Engineer: The target is a bacterial dinitrogenase iron-molybdenum cofactor biosynthesis domain-containing protein, and the binder is an antibody Fv. Here are the two starting sequences.
Target: MKLCIPTTSDEGLAAPVSGHFGRAPFYSFVDTESGAVDAVPNPGHEAVHPPDLVLGHTPGAVAVRGMGRGAYRRLSERGVRVLATGERDVESTLRAYRAGELKELDESELHAGGHH
Starting binder: VH: EVKLHQSGAELVNPGASVKISCKAPGYTSTNFLIEWVKQRPGHGLEWIGEIYQALGLINYNEKFKDKATFTADTSSNTAYMQLSSLTSDDSAVYYCAKTTRNYWGQGTTVTVSS VL: DIELTQSPSSMYASLGERVTITCKASQDIEEFLNWFQQKPGKSPKTLIYHTMYLADGVPSRFSGSGSGQDYSLIISSLEFEDMGIYYCLQKASKERTFGGGTKLELK

A model of the two together, with the target as the first chain:
Amino acid sequence: MKLCIPTTSDEGLAAPVSGHFGRAPFYSFVDTESGAVDAVPNPGHEAVHPPDLVLGHTPGAVAVRGMGRGAYRRLSERGVRVLATGERDVESTLRAYRAGELKELDESELHAGGHH
Amino acid sequence: EVKLHQSGAELVNPGASVKISCKAPGYTSTNFLIEWVKQRPGHGLEWIGEIYQALGLINYNEKFKDKATFTADTSSNTAYMQLSSLTSDDSAVYYCAKTTRNYWGQGTTVTVSS
Amino acid sequence: DIELTQSPSSMYASLGERVTITCKASQDIEEFLNWFQQKPGKSPKTLIYHTMYLADGVPSRFSGSGSGQDYSLIISSLEFEDMGIYYCLQKASKERTFGGGTKLELK
């Protein structure tokens, strides 16, 4: 399965988790079976909306520190699970995912119309 | 190590076309995003546009919309820029880049003769 | 089009000085700003992406900051190899734009 993590670099497993979904410098896509990581730069929201960029890479889930309601709805309506990560980087987020430790975000826990 | 390798210098007649290649050997990804940049001698950098093949996304600077055409061959990790109807104003060094990853091609010099 | 105004257009600085180069956008660019260095006869090199993150292999004497319309590139202690031209690029709009450049010369 492909897990999307917003990151501040393209360093693979070592890439730090971004505090921003929509303004993350990169989106790292990790194969949860093999641990292989492929990262893409965020081309900016006027080029492509961040949830649509993520959907174009066909993930089964995303793991975020936070997300706006619009992005959440867009991903959820396409069957993408939205998980919370408090982990530092891709590797620790993947480990927590494999252990079943990442909580699913509920829409009521999200920022309304928010930036950041 | 991934590097961008561009095709060699071009000396062409006015009104001709040229096609510049940009290859990323050792990188085989459907997430192919390449930007193109122009620099005339003694001038700054000018953004021409970008291609994001996996999303079918092509953005051109309005100034270059009728000048430049982008294509890509993801099976060979090669992007192309065709410049048409060349004039002396098109004489420049052209770069391909993944600007966020510090991957820049070596540049391709196009010289439009008279 | 989003305009970027770089300041200064050129400057002289001495080895070991702190250098600040600014990039002002005509509208909010939401931290989608990159910094590049170009030495004579060479391809550009990415220094900073997304306002504050160092590109791979860039020395820690380089840093970036800013928000909204106002952004800065800082060299904490100038070295001889830092001579060249510096450009900002915004990626907030589809039509990305470069600043006009700042030429940095040894005093």
How does this binder sit on the target?

Analyst: I use H: and L: for heavy- and light-chain residues, numbered sequentially along each chain; residues without a prefix belong to the target. The heavy chain covers Asp38 to Pro41, Leu53, Gly56 and His57, and H:Arg101 forms a salt bridge with Asp10. The light chain covers Thr8, Arg23, Pro25 and the loop from Asn42 to Ala47. L:Tyr49 reaches both Thr8 and Phe26. All structures and outcomes here are computed, with no experimental confirmation.

Engineer: The first design puts leucine in place of L:Glu30, tyrosine in place of L:Lys91 and serine in place of L:Ala92. Explain how this changes binding.

Analyst: In the parent sequence, L:Glu30 hydrogen-bonds to His45, while L:Lys91 only grazes Pro43 and Gly44, and L:Ala92 grazes Glu46. The trio is predicted to boost binding, so all three substitutions carry forward. L:Leu30 now rests on Arg23 and His45, L:Tyr91 on Gly44. L:Tyr91 and L:Ser92 also form backbone-to-backbone hydrogen bonds with His45 and Glu46. A likely contributor is tyrosine's broad aromatic ring, which offers this loop more surface than a flexible, charged lysine, though the three effects aren't separated.

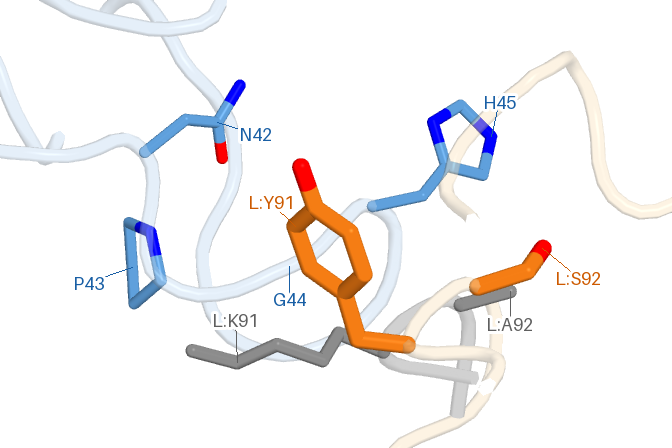
Tyrosine in place of L:Lys91 and serine in place of L:Ala92, near Asn42, Pro43, Gly44 and His45; old side chains are gray, new ones orange and target residues blue. These views use one predicted model apiece and draw its polar contacts as dashes; the text counts only contacts that most of the models share.

Engineer: Now glutamine in place of H:Thr30, aspartate in place of L:Tyr49 and asparagine in place of L:Tyr91. Does this sacrifice binding strength?

Analyst: H:Thr30 hydrogen-bonds to Asp38 and, through its backbone, to His57. L:Tyr49 hydrogen-bonds to the backbone of Thr8 and lies against Thr8, Pro25 and Phe26; L:Tyr91 has the contacts just described. Yes, much of the predicted strength is sacrificed, and the parent sequence stands. The model doesn't place this variant reliably, so there are no new contacts to read. One plausible factor is that small, acidic aspartate can't replace an aromatic ring beside Pro25 and Phe26.

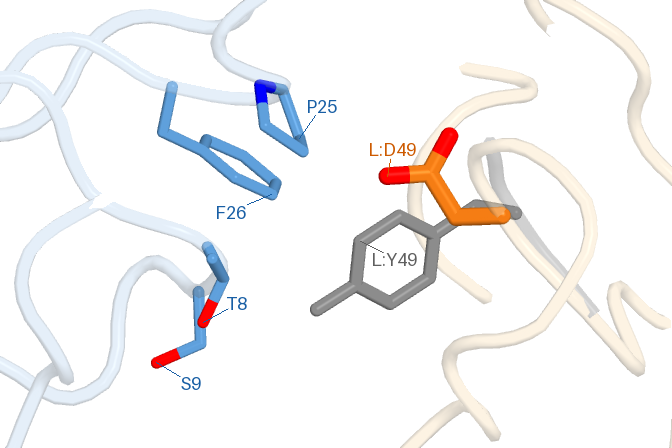
Aspartate in place of L:Tyr49, laid onto the earlier design's pose, with Thr8, Ser9, Pro25 and Phe26.

Engineer: Histidine in place of H:Thr100, lysine in place of L:Leu54 and glycine in place of L:Ser93. Tell me plainly whether this helps or harms.

Analyst: H:Thr100 sits on Phe26, L:Leu54 has no steady target contact, and L:Ser93 just brushes Glu46. Neither, really: predicted binding is about the same, and the parent sequence is kept. H:His100 touches Pro41 as well as Phe26, L:Lys54 still has no steady contact, and L:Gly93 brushes Glu46 as before. H:Leu55 loses Val48, which may offset the larger histidine's extra contact.

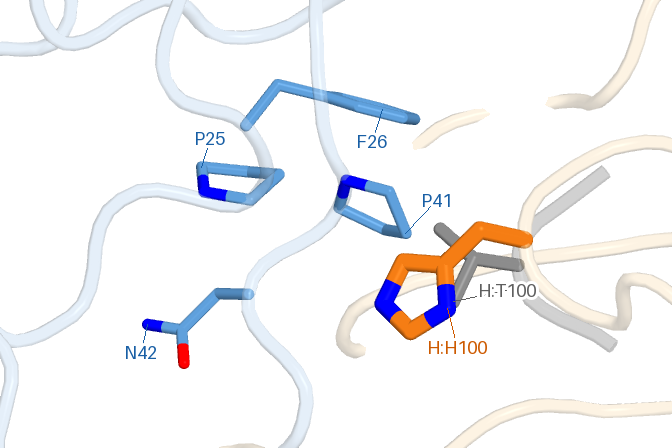
Histidine in place of H:Thr100, near Pro25, Phe26, Pro41 and Asn42.

Engineer: Arginine in place of H:Leu55, with histidine in place of L:Tyr91. Would you expect this to help the binder engage the target?

Analyst: H:Leu55 packs against Val48 and Leu53; L:Tyr91 covers Gly44 and pairs with His45 through the backbone. No, it is expected to hinder engagement severely, and neither substitution is kept. H:Arg55 holds Leu53 but loses Val48. L:His91 keeps the backbone pairing and gains a hydrogen bond to the backbone of Pro43, but gives up Gly44. H:Tyr52 also loses its hydrogen bond to His57. Arginine's charge probably suits the nonpolar Val48 and Leu53 poorly, though histidine may share the blame.

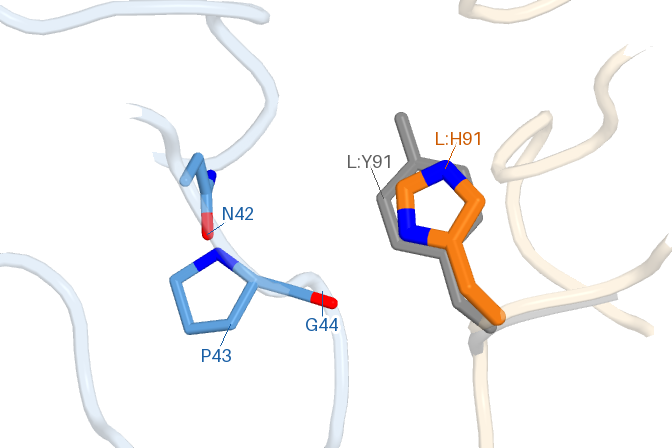
Histidine in place of L:Tyr91, near Asn42, Pro43 and Gly44.

Engineer: Histidine in place of H:Thr100 and glycine in place of L:Ser93 return, now with lysine in place of L:Arg96. How does it compare with the parent sequence?

Analyst: H:Thr100 again starts on Phe26 and L:Ser93 beside Glu46, while L:Arg96 hydrogen-bonds to the backbone of Pro43. This design is predicted to bind better, and all three substitutions carry forward. H:His100 touches Phe26 and Pro41, L:Gly93 still brushes Glu46, and L:Lys96 merely grazes Pro43. L:Tyr91 gains Pro43 but loses its backbone pairing with His45. On balance, the contacts don't explain the gain.

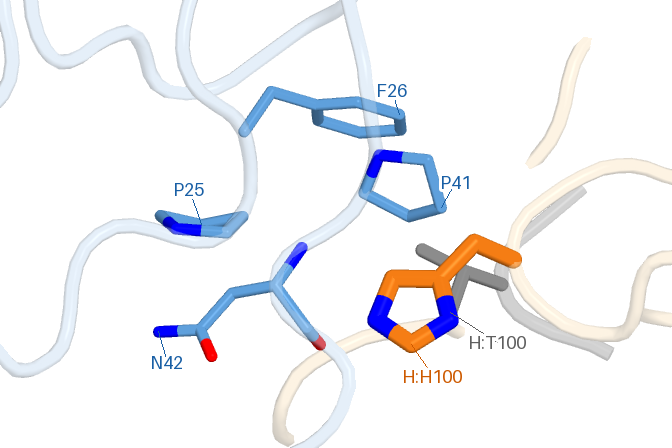
Histidine in place of H:Thr100, near Pro25, Phe26, Pro41 and Asn42.

Engineer: Phenylalanine in place of H:Leu55, asparagine in place of L:Phe32 and glycine in place of L:Tyr49. What happens to binding?

Analyst: H:Leu55 contacts Val48, Leu53 and Gly56; L:Phe32 covers Arg23, Gly44 and His45; L:Tyr49 holds Thr8, Pro25 and Phe26. The combination is predicted to erode binding drastically, so the parent sequence stays. Again the variant has no reliable placement. Losing two aromatic side chains from the light chain is a likely factor, but phenylalanine at H:55 can't be cleared or blamed separately.

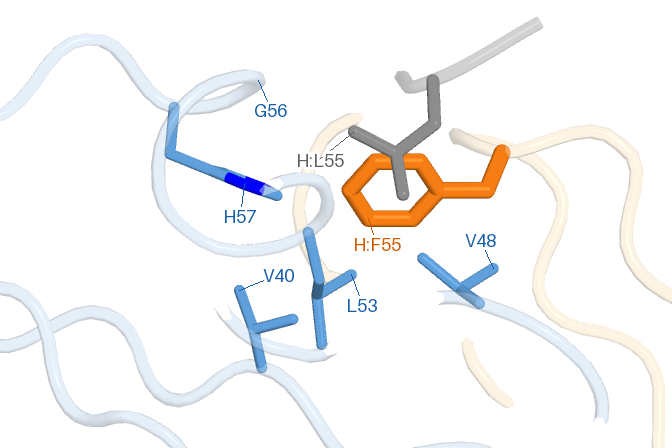
Phenylalanine in place of H:Leu55, near Val40, Val48, Leu53, Gly56 and His57.

Engineer: Tryptophan in place of L:His50 and isoleucine in place of L:Lys96. Is binding strength sacrificed?

Analyst: L:His50 hydrogen-bonds to the backbone of Arg23 and touches Pro25; L:Lys96 grazes Pro43. Yes, the predicted loss is large, and both substitutions are dropped. L:Trp50 spreads over Arg23, Ala24, Pro25 and Asn42, and L:Ile96 reaches His45. However, the hydrogen bond to Arg23 is gone, L:Phe32 loses Arg23 and His45, and H:Leu55 loses Val48. Tryptophan's bulk may disturb its neighbors, so more contact at one position needn't mean a better interface.

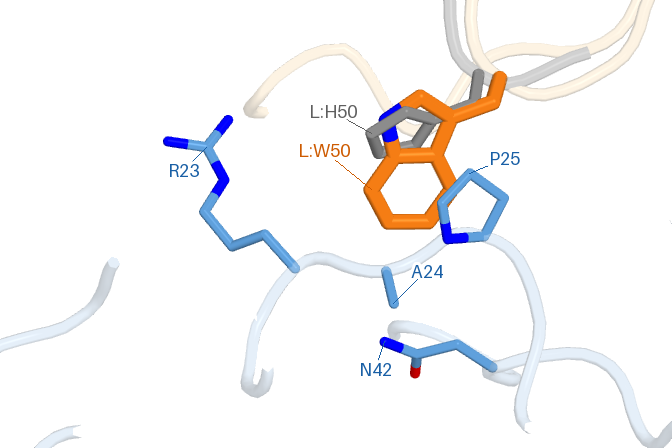
Tryptophan in place of L:His50, near Arg23, Ala24, Pro25 and Asn42.

Engineer: Threonine in place of H:Leu33 and tryptophan in place of H:Arg101. Helps or harms?

Analyst: H:Leu33 lightly touches Pro41 and Pro43, while H:Arg101 packs against Asp10 and forms a salt bridge with it. Harms, and by a wide margin in the prediction; the parent sequence is unchanged. Neither new residue keeps a steady target contact. The likeliest reason is that uncharged tryptophan can't form a salt bridge with Asp10, although the loss of H:Leu33 may add to it.

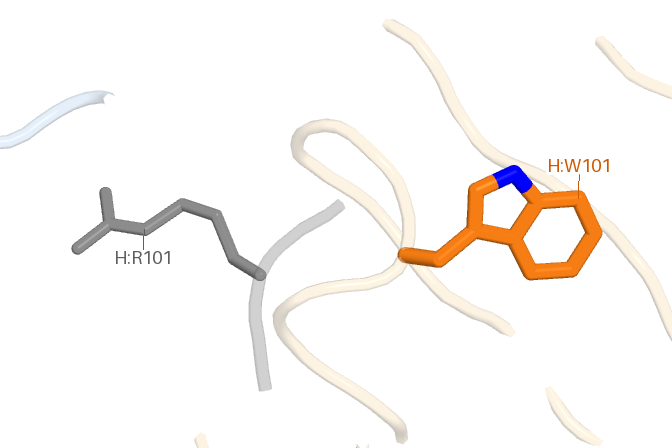
Tryptophan in place of H:Arg101, with the old binder laid onto the new pose; no target residue is close enough to be drawn.

Engineer: Alanine in place of L:Tyr49, asparagine in place of L:Gly93 and alanine in place of L:Lys96. Should this help engagement?

Analyst: L:Tyr49 has its usual hold on Thr8, Pro25 and Phe26, while L:Gly93 and L:Lys96 only skim Glu46 and Pro43. No, engagement is expected to suffer badly, and nothing is carried forward. L:Asn93 now packs against Glu46 and L:Ser92 pairs with it through the backbone, yet L:Ala49 and L:Ala96 have no steady contact. Alanine is probably too small to replace tyrosine at L:49.

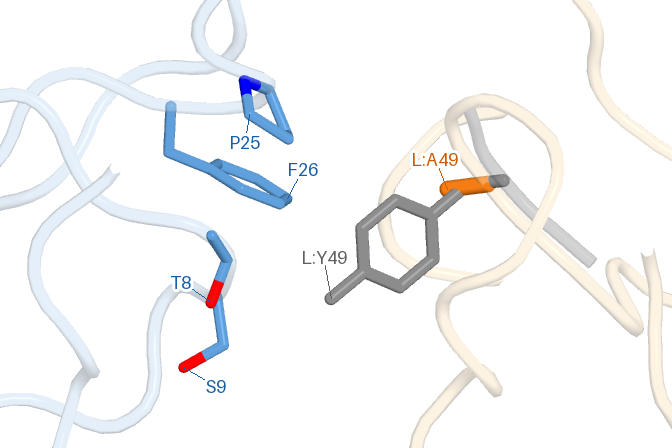
Alanine in place of L:Tyr49, near Thr8, Ser9, Pro25 and Phe26.

Engineer: Aspartate in place of H:Asn59 and valine in place of L:Tyr91. How does this compare with the parent sequence?

Analyst: H:Asn59 skims Ala47, and L:Tyr91 covers Pro43 and Gly44. The design is predicted to bind far worse, so the parent sequence remains. H:Asp59 touches Ala47 as lightly as before, but L:Val91 only skims Pro43 and Gly44. H:Leu55 also loses Val48. Valine's smaller, non-aromatic side chain is a reasonable suspect, though aspartate's added charge isn't ruled out.

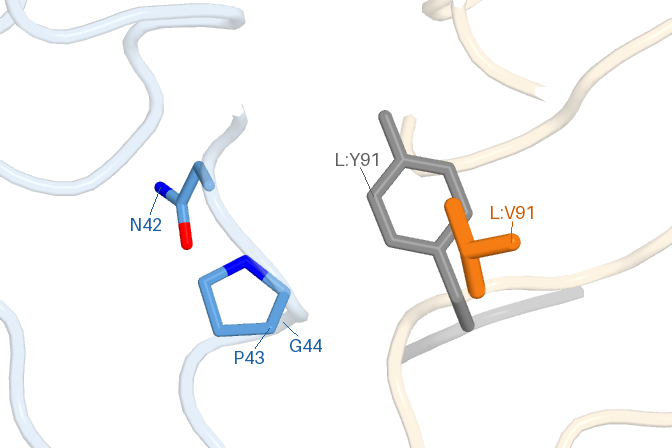
Valine in place of L:Tyr91, near Asn42, Pro43 and Gly44.

Engineer: Lysine in place of H:Leu55, phenylalanine in place of L:Tyr49 and tyrosine in place of L:Lys94. What does this do to binding, briefly?

Analyst: H:Leu55 spans Val48, Leu53 and Gly56, L:Tyr49 is as before, and L:Lys94 brushes Glu46. It is predicted to erode binding heavily, and all three are rejected. H:Lys55 keeps only Leu53. L:Phe49 still covers Pro25 and Phe26 but lacks the hydrogen bond to Thr8, and L:Tyr94 changes little. Lysine's charge is probably a poor match for Val48 and Leu53, but the lost hydrogen bond may matter too.

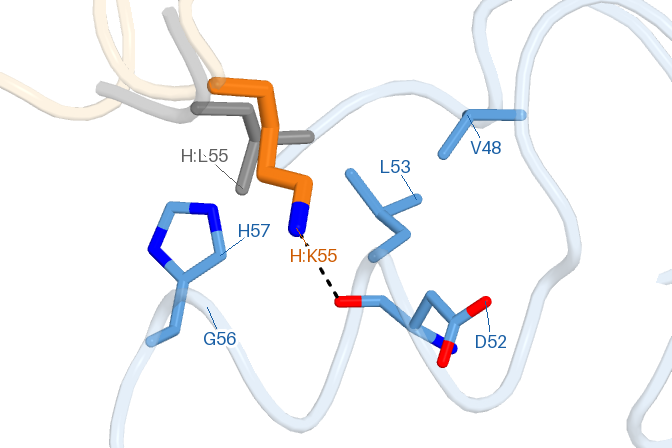
Lysine in place of H:Leu55, near Val48, Asp52, Leu53, Gly56 and His57.

Engineer: Glutamate in place of L:Leu30, phenylalanine in place of L:Tyr53 and arginine in place of L:Lys96. Does strength suffer?

Analyst: L:Leu30 rests on Arg23, L:Tyr53 on Thr8 and Pro25, and L:Lys96 grazes Pro43. Yes, some predicted strength is sacrificed, and the parent sequence stays. L:Glu30 now only grazes Arg23 and His45, L:Phe53 keeps both contacts, and L:Arg96 still grazes Pro43. L:Tyr91 loses Gly44. The weaker contact at L:30 may contribute, but this design can't isolate it.

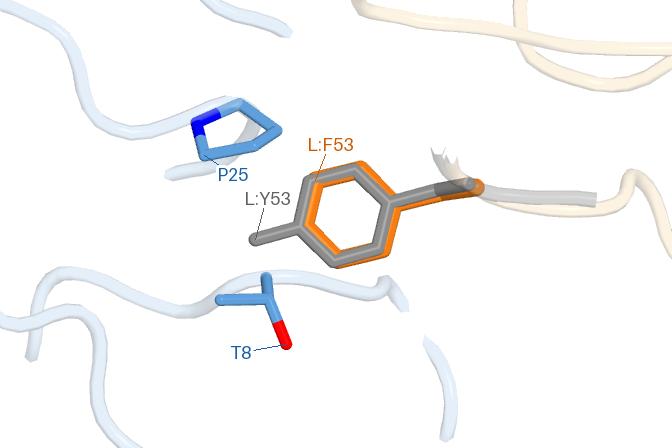
Phenylalanine in place of L:Tyr53, near Thr8 and Pro25.

Engineer: Isoleucine in place of H:Thr99 and lysine in place of H:Arg101. Plainly, help or harm?

Analyst: H:Thr99 has no steady target contact; H:Arg101 packs against Asp10 and forms the salt bridge. Helps, according to the prediction, and both substitutions carry forward. H:Lys101 keeps the packing and the salt bridge, as its positive charge would allow. H:Ile99 still has no steady contact, and H:His100 loses Phe26. The contacts show why the swap at H:101 is tolerated, not why the design improves.

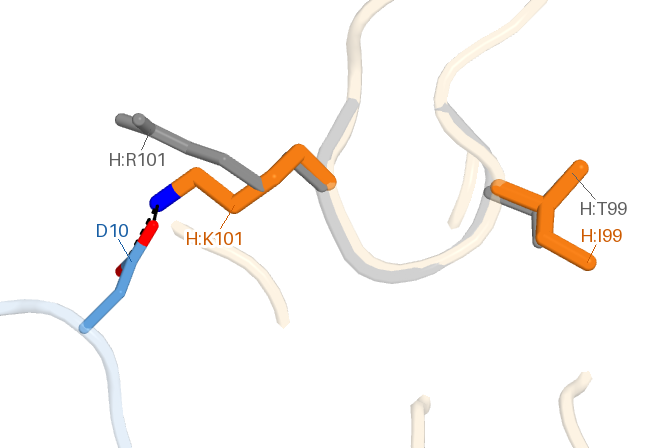
Lysine in place of H:Arg101 and isoleucine in place of H:Thr99, near Asp10.

Engineer: Isoleucine in place of L:Leu30, valine in place of L:Tyr53 and glutamine in place of L:Lys94. Would you expect better engagement?

Analyst: L:Leu30 rests on Arg23 and His45, L:Tyr53 on Thr8 and Pro25, and L:Lys94 brushes Glu46. No, engagement is expected to be much poorer, and the parent sequence is retained. L:Ile30 and L:Gln94 keep their contacts, but L:Val53 merely skims Thr8. L:Tyr49 loses its hydrogen bond to Thr8 and its packing on Pro25. Valine probably covers too little surface to replace tyrosine at L:53.

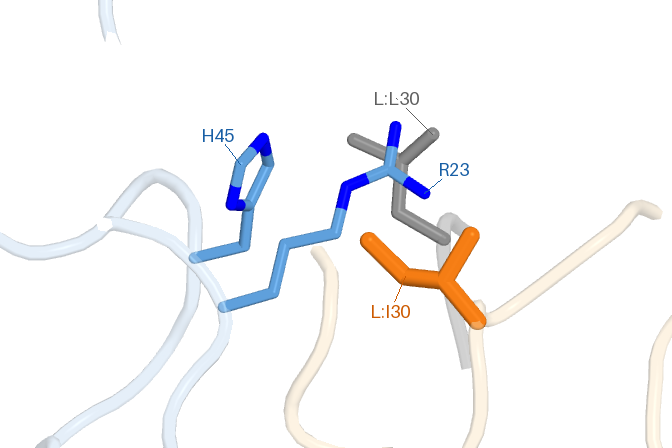
Isoleucine in place of L:Leu30, near Arg23 and His45.

Engineer: Valine in place of L:Tyr53 again, this time with lysine in place of L:Ser92. How does it compare with the parent sequence?

Analyst: L:Tyr53 covers Thr8 and Pro25, and L:Ser92 brushes His45 and Glu46. It is predicted to bind worse, so neither substitution is kept. L:Lys92 packs against His45 and Glu46 and gains a salt bridge with Glu46, but L:Val53 again skims Thr8. The hydrogen bonds from L:Tyr49 to Thr8 and from L:His50 to Arg23 disappear. The new salt bridge apparently doesn't make up for those losses.

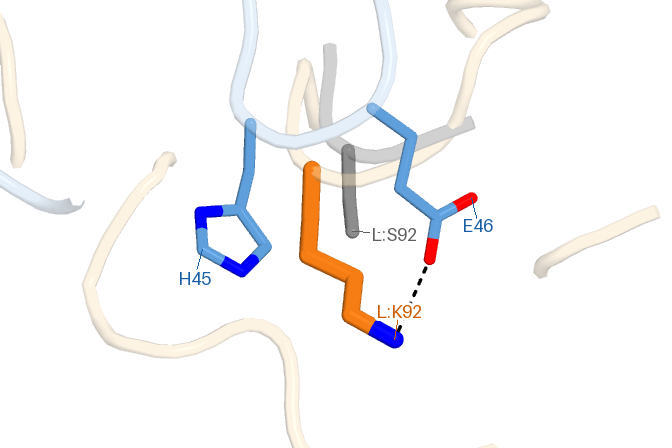
Lysine in place of L:Ser92, near His45 and Glu46.

Engineer: Which design ends up best overall?

Analyst: The one that added H:Ile99 and H:Lys101. It also carries H:His100, L:Leu30, L:Tyr91, L:Ser92, L:Gly93 and L:Lys96, and is predicted to bind far better than the starting design.
Best binder: VH: EVKLHQSGAELVNPGASVKISCKAPGYTSTNFLIEWVKQRPGHGLEWIGEIYQALGLINYNEKFKDKATFTADTSSNTAYMQLSSLTSDDSAVYYCAKIHKNYWGQGTTVTVSS VL: DIELTQSPSSMYASLGERVTITCKASQDILEFLNWFQQKPGKSPKTLIYHTMYLADGVPSRFSGSGSGQDYSLIISSLEFEDMGIYYCLQYSGKEKTFGGGTKLELK

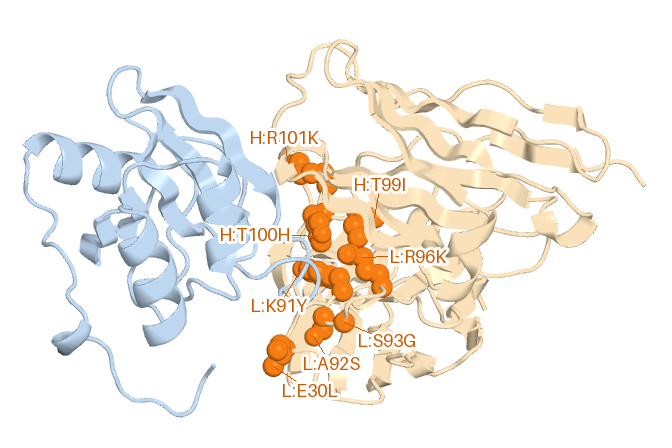
The whole final complex, with the target in pale blue, the binder in pale orange and the side chains that differ from the start as orange spheres.

Engineer: So what does this target want from a binder?

Analyst: The predictions favor an aromatic light-chain surface. Tyrosine at L:49 looks central: aspartate, glycine, alanine and phenylalanine there all belong to designs that fare far worse. Tyrosine also looks best at L:91, over Pro43 and Gly44, and at L:53, over Thr8 and Pro25, where valine appears in two weaker designs. Histidine at L:50 is worth keeping for its hydrogen bond to Arg23.

On the heavy chain, the predictions favor leucine at H:55, against Val48, Leu53 and Gly56; arginine, lysine and phenylalanine all appear in much weaker designs. H:101 wants a positive charge facing Asp10, and lysine serves as well as arginine for that contact. Leucine at L:30 seems preferable to glutamate, though that evidence is mixed with other changes.

What to avoid is charge beside Val48 and Leu53, small side chains at the tyrosine positions, and extra bulk or a new salt bridge that costs established contacts nearby. Because every design combines substitutions, these are leanings, not proven rules for single positions.